# Designing a minibinder against a cupin domain-containing protein

The target is a cupin domain-containing protein from Microbacteriaceae.

Target sequence: MTASFPIALTHGTGRKNTPELSDYDDVSEQWKETEFLADTDPNHVLAGAWEGEPGWVRFDSWPYTEICFIQSGRVEVEDATGRKEAFGAGDAFLIPVGFAGIWRTLEPTQKIFVGVPVSNP

Starting binder: DDYIIDLNKNVPSSYKDYMQKHAKAKGFTGIDLDKPITVSQLKEVFRIIRDSGVSRKERRRLMFKLRKWIYFQVPSESILDEMEDVLLN

The two are predicted to dock like this:
């Protein structure tokens, strides 16, 4: 039996995904994000690098718990009550599954992220 | 292997209801999206939506959201790619 080797989470590698503006229900006139997903099929975890340009997207329900590590740039999250918190280079934060609110990319931003399965019996 | 998907996990009911409405409008009542379903059954619903006059833009939007919500219910991204191909092409 061979153990899996560590997988780097690197900008520009892996499965690249750059959604179009028409993919979103509620988004700013300017919005661009690109995910670089590591191949984690055997591990059933979502992990990769992300980069975004300034803009915002409103989410009705975040699809899984996501841990974000901001490498450069600055983002802000705002919940339905209007509470805001900003995160910049060196910060890490967790977005709980079901989060409803606005993600704002305040300046060109790079992050590493991990999405984890929801355990909800 | 035909994997099971439960659309009641994390998927907003409006999207499930949307899919169910299109299936019923075409007379396809053999699938209850309020219950766990197989990947094959969801692909059948996707074919109905594809063929029902829903624009490709709307179908991309649906798959974009569903892909994230059901990611962990299937063993690989290749299964999600197959499902996406059915819905979009």
């Amino acid at each position: 039996m061979t153990a899996s080797f560590p997988i780097a989470l690197t900008h520009g590698t892996g499965r690249k995904n750059t959604p179009e503006l028409s993919d979103y229900d509620d988004v700013s006139e300017q919005w661009k994000e690109t995910e670089f997903l590591a191949d984690t099929d055997p591990n059933h975890v979502l992990a990769g690098a992300w980069e975004g340009e300034p803009g915002w997207v409103r989410f009705d329900s975040w699809p899984y718990t996501e841990i974000c590590f901001i490498q450069s740039g600055r983002v802000e999250v705002e919940d339905a009550t209007g509470r805001k918190e900003a995160f910049g280079a060196g910060d890490a934060f967790l977005i709980p599954v079901g989060f409803a609110g606005i993600w704002r990319t305040l300046e060109p931003t790079q992050k590493i992220f991990v999405g984890v399965p929801v355990s909800n019996p | 292997d035909d994997y099971i998907i439960d659309l009641n996990k994390n998927v907003p009911s409006s999207y499930k209801d949307y899919m169910q409405k299109h299936a019923k409008a075409k007379g396809f009542t053999g699938i209850d999206l309020d219950k766990p379903i197989t990947v094959s059954q969801l692909k059948e619903v996707f074919r109905i939506i594809r063929d029902s006059g829903v624009s490709r833009k709307e179908r991309r939007r649906l798959m974009f959201k569903l892909r994230k919500w059901i990611y962990f219910q299937v063993p690989s991204e290749s299964i999600l790619d197959e499902m996406e191909d059915v819905l979009l092409n």

Every structure and binding effect described here is computed, not measured.

## 1. Phe72 and Glu77

Which way does predicted binding move with methionine in place of the binder's Phe72 and leucine in place of its Glu77? It stays about level. Met72, in helix 3, keeps the target's Leu46, Tyr64, Val116 and Pro117 but loses His44, Val45 and Gly115. Leu77, in helix 4, trades a salt bridge to the target's Arg15 for packing on its Leu37. New packing by the binder's Lys68 and Pro75 may offset the losses. The starting design remains the parent, the best design so far.

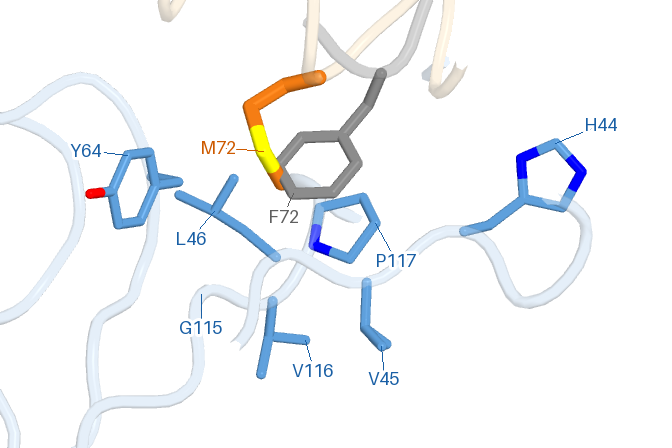
Methionine in place of Phe72 near the target's Leu46, Tyr64, Val116 and Pro117, with the old side chain gray, the new one orange and target residues blue. Only one of the repeated predictions is pictured each time, with dashes for its possible hydrogen bonds; the text follows the consensus of the predictions, so the two can differ.

## 2. Arg61 and Glu77

Would you expect histidine in place of the binder's Arg61 and tyrosine in place of its Glu77 to loosen its hold? No, the predicted hold is about the same. In the parent, Arg61 of helix 3 hydrogen-bonds to the backbone of the target's Ser22 and rests against its Asp23. The variant cannot be placed reliably, so we cannot tell what replaces these contacts or the Glu77 salt bridge. Neither swap is kept.

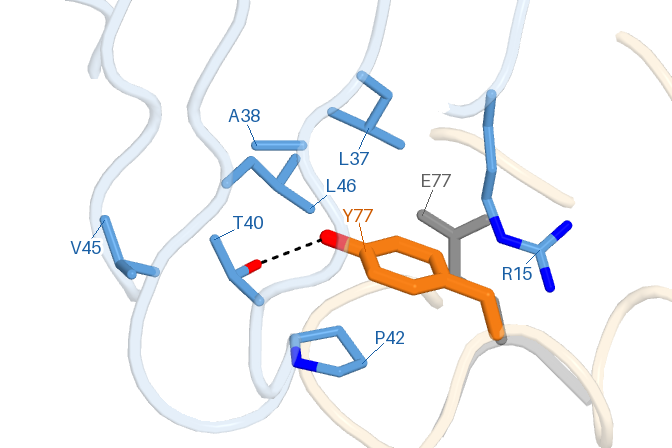
Tyrosine in place of Glu77, with target residues including Arg15, Leu37 and Pro42.

## 3. Ser76 and Glu77

Should we anticipate weaker binding with aspartate in place of the binder's Ser76 and proline in place of its Glu77? No, comparable binding is predicted. Ser76, in a loop, only grazes the target's Asp41, and both new residues merely brush its Pro42. Glu77's salt bridge again disappears at no evident cost, which suggests it is dispensable. The parent stays.

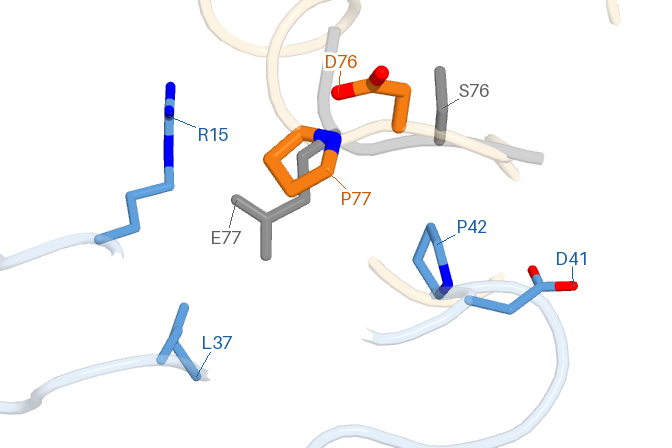
Aspartate in place of Ser76 and proline in place of Glu77, with the target's Arg15, Leu37, Asp41 and Pro42.

## 4. Arg67 and Ser76

Does a binder with alanine in place of both Arg67 and Ser76 outperform the parent? No, it is predicted to underperform, and it is set aside. Arg67, in helix 3, lies near the target's Arg15, so removing it might have eased repulsion, and Ser76 hardly meets the target. The old contacts do not explain the decline, and the new pose is uncertain.

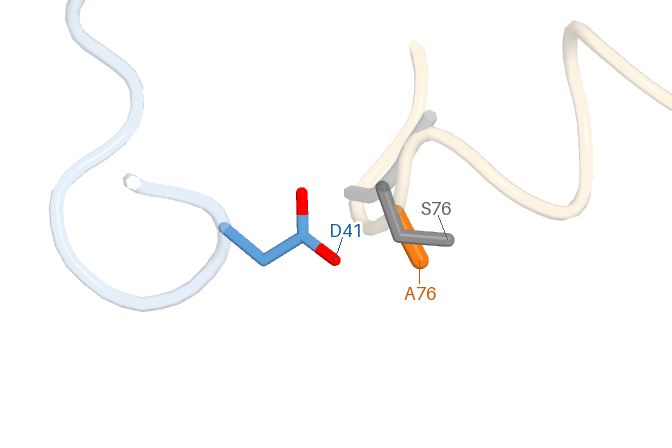
Alanine in place of Ser76 near the target's Asp41, with the variant laid onto the parent's pose.

## 5. Tyr71 and Asp81

Where does predicted binding go with serine in place of the binder's Tyr71 and threonine in place of its Asp81? Downward. Tyr71, in helix 3, packs against the target's Leu46, while Asp81, in helix 4, forms a salt bridge with its Arg15. Serine offers little nonpolar surface and threonine no charge, so either swap could be responsible, though no dependable pose shows which. Both are dropped.

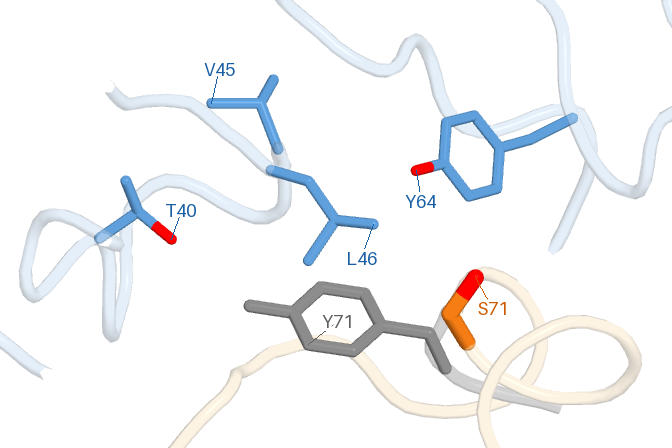
Serine in place of Tyr71, with the target's Thr40, Val45, Leu46 and Tyr64.

## 6. Arg60 and Arg61

Would tyrosine in place of the binder's Arg60 and histidine in place of its Arg61 loosen its grip? Yes, the predicted grip loosens, so the parent stays. Both arginines sit in helix 3 against the target's Asp23, with Arg60 forming a salt bridge. The variant's pose is uncertain. Since histidine at 61 was tolerated in variant 2, suspicion falls on the lost charge at 60, or on losing both arginines together.

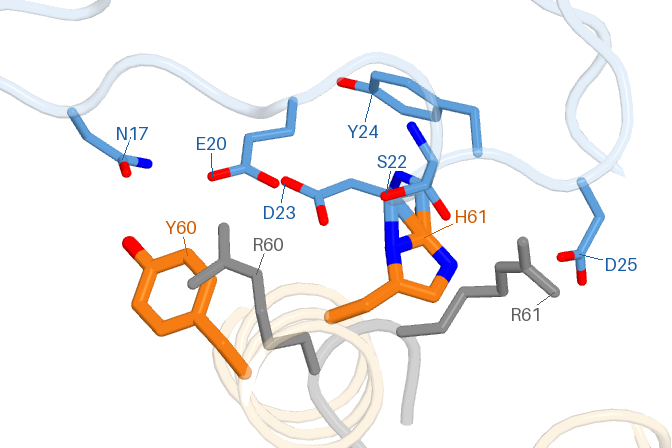
Tyrosine in place of Arg60 and histidine in place of Arg61, with target residues including Glu20, Ser22, Asp23 and Asp25.

## 7. Lys9 and Trp69

Might one anticipate poorer binding with valine in place of the binder's Lys9 and arginine in place of its Trp69? No, better binding is predicted. Trp69, in helix 3, packs on the target's Pro63. Arg69 preserves that packing and adds a hydrogen bond to the backbone of the target's Ser61, as suits a long chain with a polar tip. Loop position 9 makes no lasting contact either way, but we cannot exclude its contribution. This variant becomes the parent.

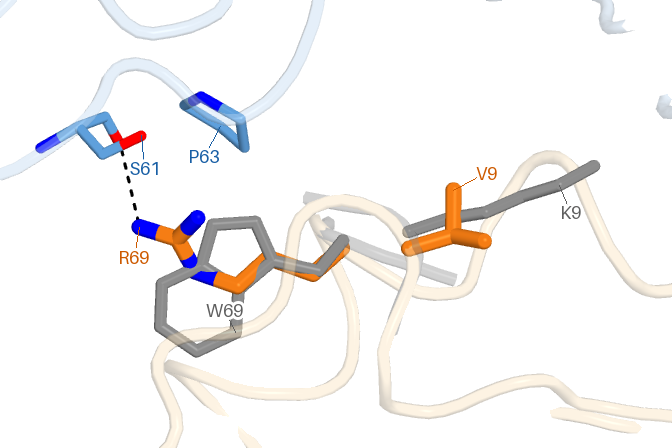
Arginine in place of Trp69 and valine in place of Lys9, with the target's Ser61 and Pro63.

## 8. Lys65 and Arg69

Is it fair to say that arginine in place of the binder's Lys65, with threonine in place of its Arg69, beats the parent? No, the variant is predicted to fall far short, and it has no trustworthy pose. Lys65, in helix 3, forms a salt bridge with the target's Asp25, and arginine keeps the charge but changes the shape. Threonine is probably too short to reproduce Arg69's bond to the target's Ser61. Either could matter, and neither is kept.

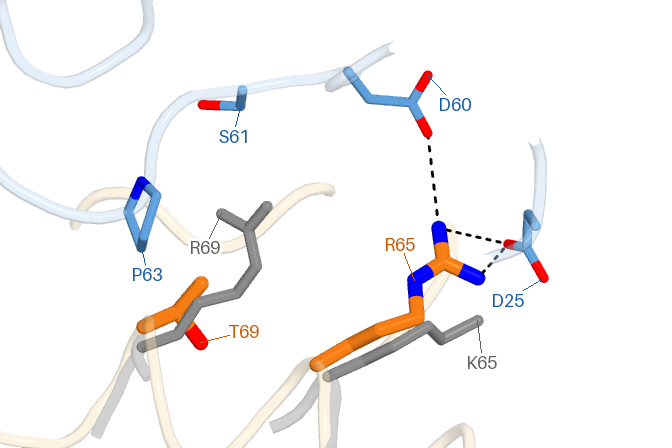
Arginine in place of Lys65 and threonine in place of Arg69, with the target's Asp25, Asp60, Ser61 and Pro63.

## 9. Ser14 and Glu77

Which direction does predicted binding take with glutamate in place of the binder's Ser14 and glutamine in place of its Glu77? Upward. Gln77 gives up the salt bridge to the target's Arg15, but packs on its Asp41 and hydrogen-bonds to it through the binder's backbone. A neutral amide plausibly sits more easily beside that acid. The binder's Tyr71 also gains a hydrogen bond to the backbone of the target's Val45. Position 14, in helix 1, has no steady contact, and its share is unknown. Both swaps carry forward.

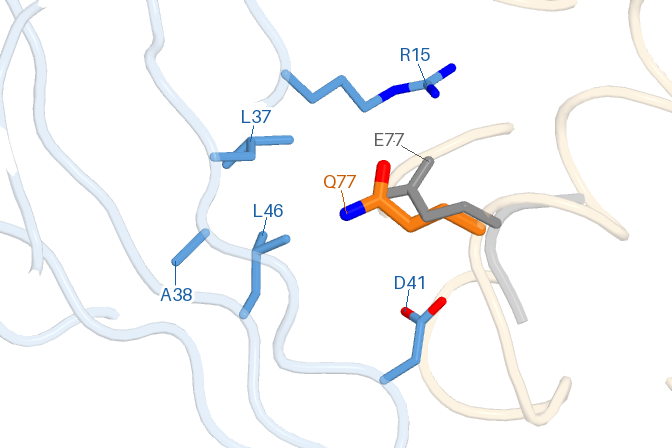
Glutamine in place of Glu77, with target residues including Arg15, Leu37 and Asp41.

## 10. Lys65 and Lys68

Do you expect phenylalanine in place of both Lys65 and Lys68 to weaken the binder's hold? Yes, the predicted hold weakens greatly. These helix 3 lysines form salt bridges with the target's Asp25 and Glu35 respectively, and Lys68 also lies against its Pro63 and Tyr64. The variant cannot be placed with confidence, but uncharged rings cannot make salt bridges, a likely reason for the fall. The lysines stay.

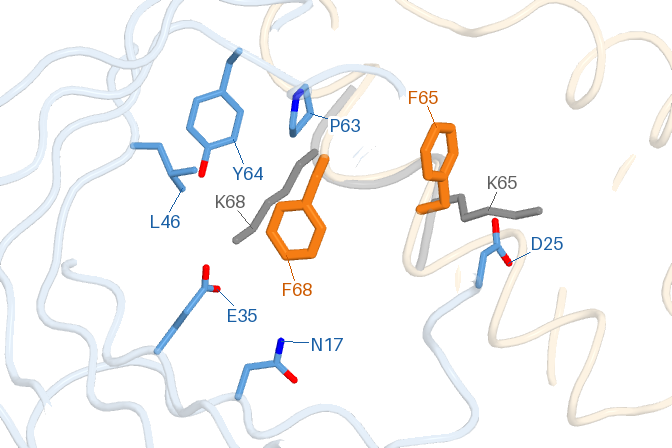
Phenylalanine in place of Lys65 and Lys68, laid onto the parent's pose, with target residues including Asp25, Glu35, Pro63 and Tyr64.

## 11. Asp1 and Pro12

Would we anticipate less binding with glutamine in place of the binder's Asp1 and leucine in place of its Pro12? No, stronger binding is predicted. Both are loop positions with no steady target contact before or after, so the interface offers no explanation. An effect on the binder's own fold or charge is conceivable. This variant is the new parent.

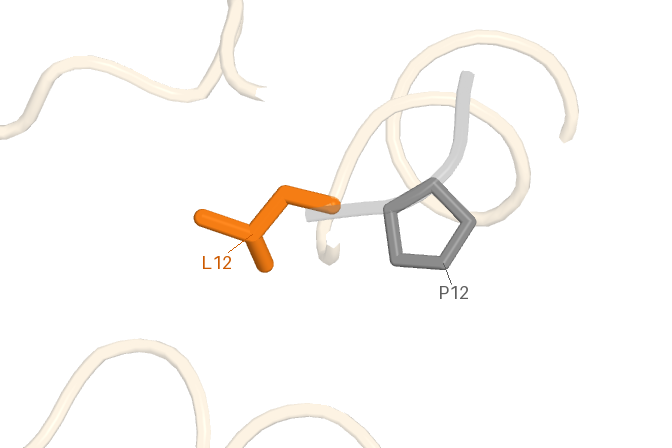
Leucine in place of Pro12, with the old binder laid onto the new pose and no target residue close enough to draw.

## 12. His22 and Ala25

Does tyrosine in place of the binder's His22, with glutamate in place of its Ala25, improve on the parent? No, it is predicted to do far worse. Neither helix 1 position keeps any contact with the target, and the only addition is the binder's Arg61 packing on the target's Asp25. That does not account for the loss; perhaps the larger side chains disturb the binder's fold. Both swaps are discarded.

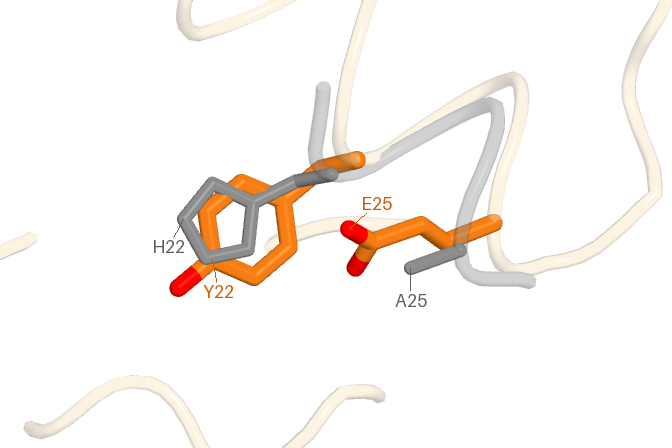
Tyrosine in place of His22 and glutamate in place of Ala25, with no target residue close enough to draw.

## 13. Met19 and Ala23

How does predicted binding shift with leucine in place of the binder's Met19 and valine in place of its Ala23? It rises. These helix 1 positions also lack steady target contacts, although the binder's Tyr71 now packs on the target's Asp41. The branched nonpolar side chains might settle the helices against each other, but the contacts cannot establish that. Both swaps join the parent.

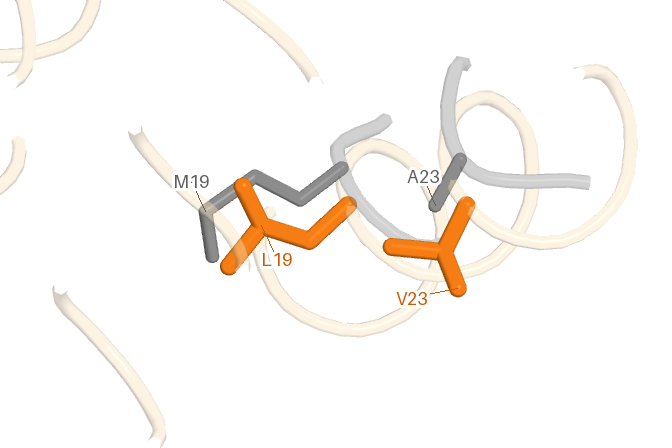
Leucine in place of Met19 and valine in place of Ala23, with no target residue close enough to draw.

## 14. Lys68 and Pro75

Would you expect isoleucine in place of the binder's Lys68 and threonine in place of its Pro75 to slacken its grip? Yes, the predicted grip is much looser. Ile68 keeps the target's Pro63 and Tyr64 and adds its Leu46, but forfeits the salt bridge to its Glu35. Thr75, in a loop, retains proline's packing on the target's His44 and hydrogen-bonds to its Asp41, while the binder's Tyr71 loses Asp41. As in variant 10, nonpolar surface seems a poor substitute for Lys68's charge, though neither variant isolates it. The parent stands.

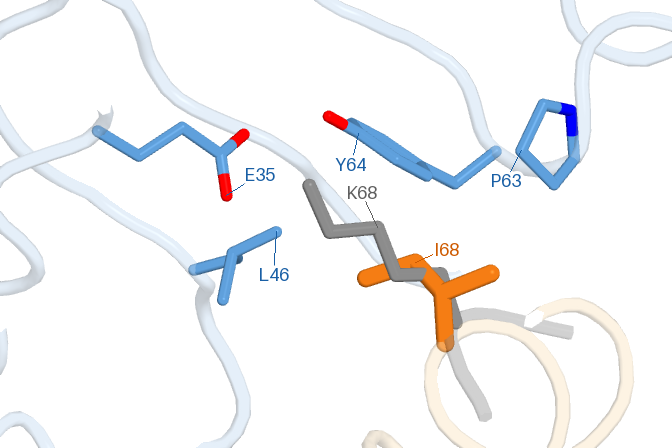
Isoleucine in place of Lys68, with the target's Glu35, Leu46, Pro63 and Tyr64.

## 15. Phe64 and Arg69

Should one anticipate a weaker binder with valine in place of its Phe64 and isoleucine in place of its Arg69? Yes, a far weaker one is predicted. Phe64, in helix 3, spans the target's Pro19, Asp23 and Tyr24, whereas valine scarcely reaches Asp23. Ile69 still packs on the target's Pro63 but has no polar tip for its Ser61. The binder's Tyr71 shifts its contacts, and its Lys68 leaves Pro63. Both swaps plausibly hurt, and neither is retained.

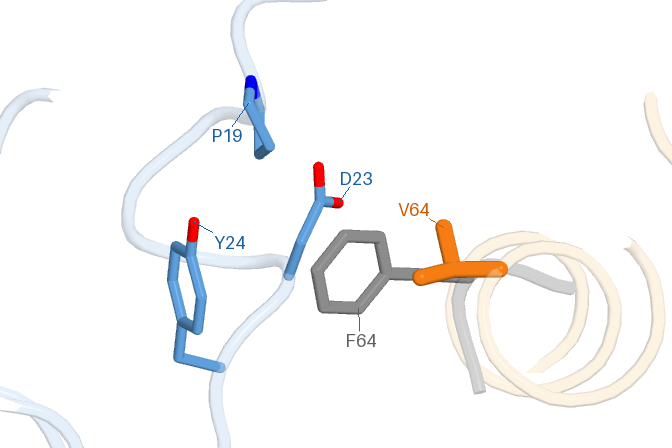
Valine in place of Phe64, with the target's Pro19, Asp23 and Tyr24.

## 16. Arg60 and Pro75

Can we say that tyrosine in place of the binder's Arg60, with glutamine in place of its Pro75, outperforms the parent? No, it underperforms badly in the prediction. In this parent, Arg60 forms salt bridges with the target's Glu20 and Asp23, and Pro75 rests on its His44. The new pose is unreliable. Tyrosine at 60 has again accompanied a decline, suggesting that this acidic patch needs a positive partner, but losing proline's rigidity may also count. The parent is unchanged.

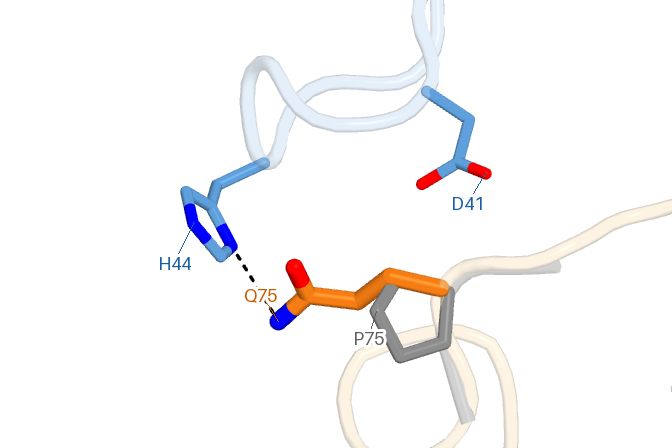
Glutamine in place of Pro75, with the target's Asp41 and His44.

## 17. Val11 and Tyr71

Which way does predicted binding go with tyrosine in place of the binder's Val11 and tryptophan in place of its Tyr71? Sharply downward. Loop position 11 only skims the target, near Pro63 before and Asn120 after. Trp71 loses tyrosine's hydrogen bonds to the target's Asp41 and Val45 backbone, and spreads onto its Tyr64, Gly115, Val116 and Pro117. The binder's Phe72, which already covers that patch, loses the target's Val45 and Leu46. The larger ring appears to crowd its neighbour, though Tyr11 may share the blame. Neither swap is kept.

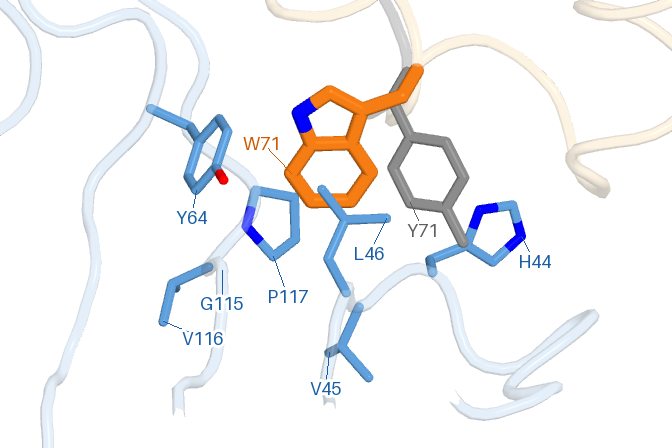
Tryptophan in place of Tyr71, with target residues including Val45, Leu46, Tyr64, Val116 and Pro117.

## What this target wants from a binder

The best design is variant 13, which combines Gln1, Val9, Leu12, Glu14, Leu19, Val23, Arg69 and Gln77. It is predicted to bind far better than the starting design, with a confidently modelled interface.

Final binder: QDYIIDLNVNVLSEYKDYLQKHVKAKGFTGIDLDKPITVSQLKEVFRIIRDSGVSRKERRRLMFKLRKRIYFQVPSQSILDEMEDVLLN

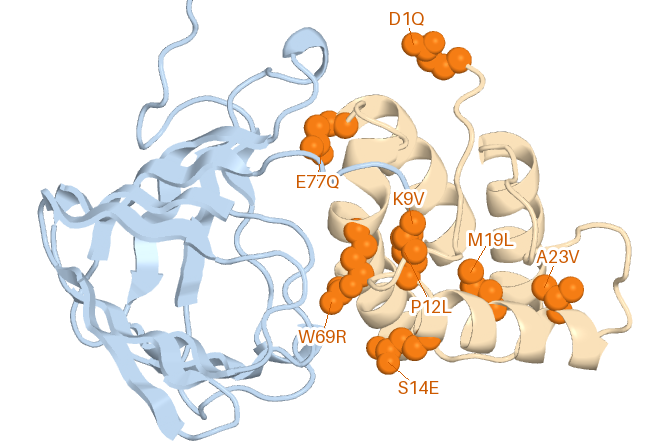
The whole final complex, with the target pale blue, the binder pale orange and side chains that differ from the start as orange spheres.

Because the swaps came in pairs, each position's role is an inference. The predictions favor an interface carried by helix 3, with positive side chains facing the target's acids: Arg60 at Glu20 and Asp23, Arg61 and Lys65 at Asp25, and Lys68 at Glu35. At binder position 69 they favor a long side chain with a polar tip, able to lie on the target's Pro63 and reach its Ser61 backbone.

They also favor fitted aromatic rings. The binder's Phe64 covers the target's Pro19 and Tyr24, its Tyr71 combines packing on Leu46 with hydrogen bonds to Asp41 and Val45, and its Phe72 covers the patch around Val116 and Pro117, where methionine is also tolerated. Beyond that helix, they favor Pro75 against the target's His44, a neutral Gln77 beside its Asp41, and Asp81 paired with its Arg15.

The predictions argue against stripping charge from binder positions 60 and 68, shrinking 64, 69 or 71, or enlarging 71 to tryptophan, even when new contacts appear. Positions away from the target deserve care too, since swaps in helix 1 move predicted binding in both directions.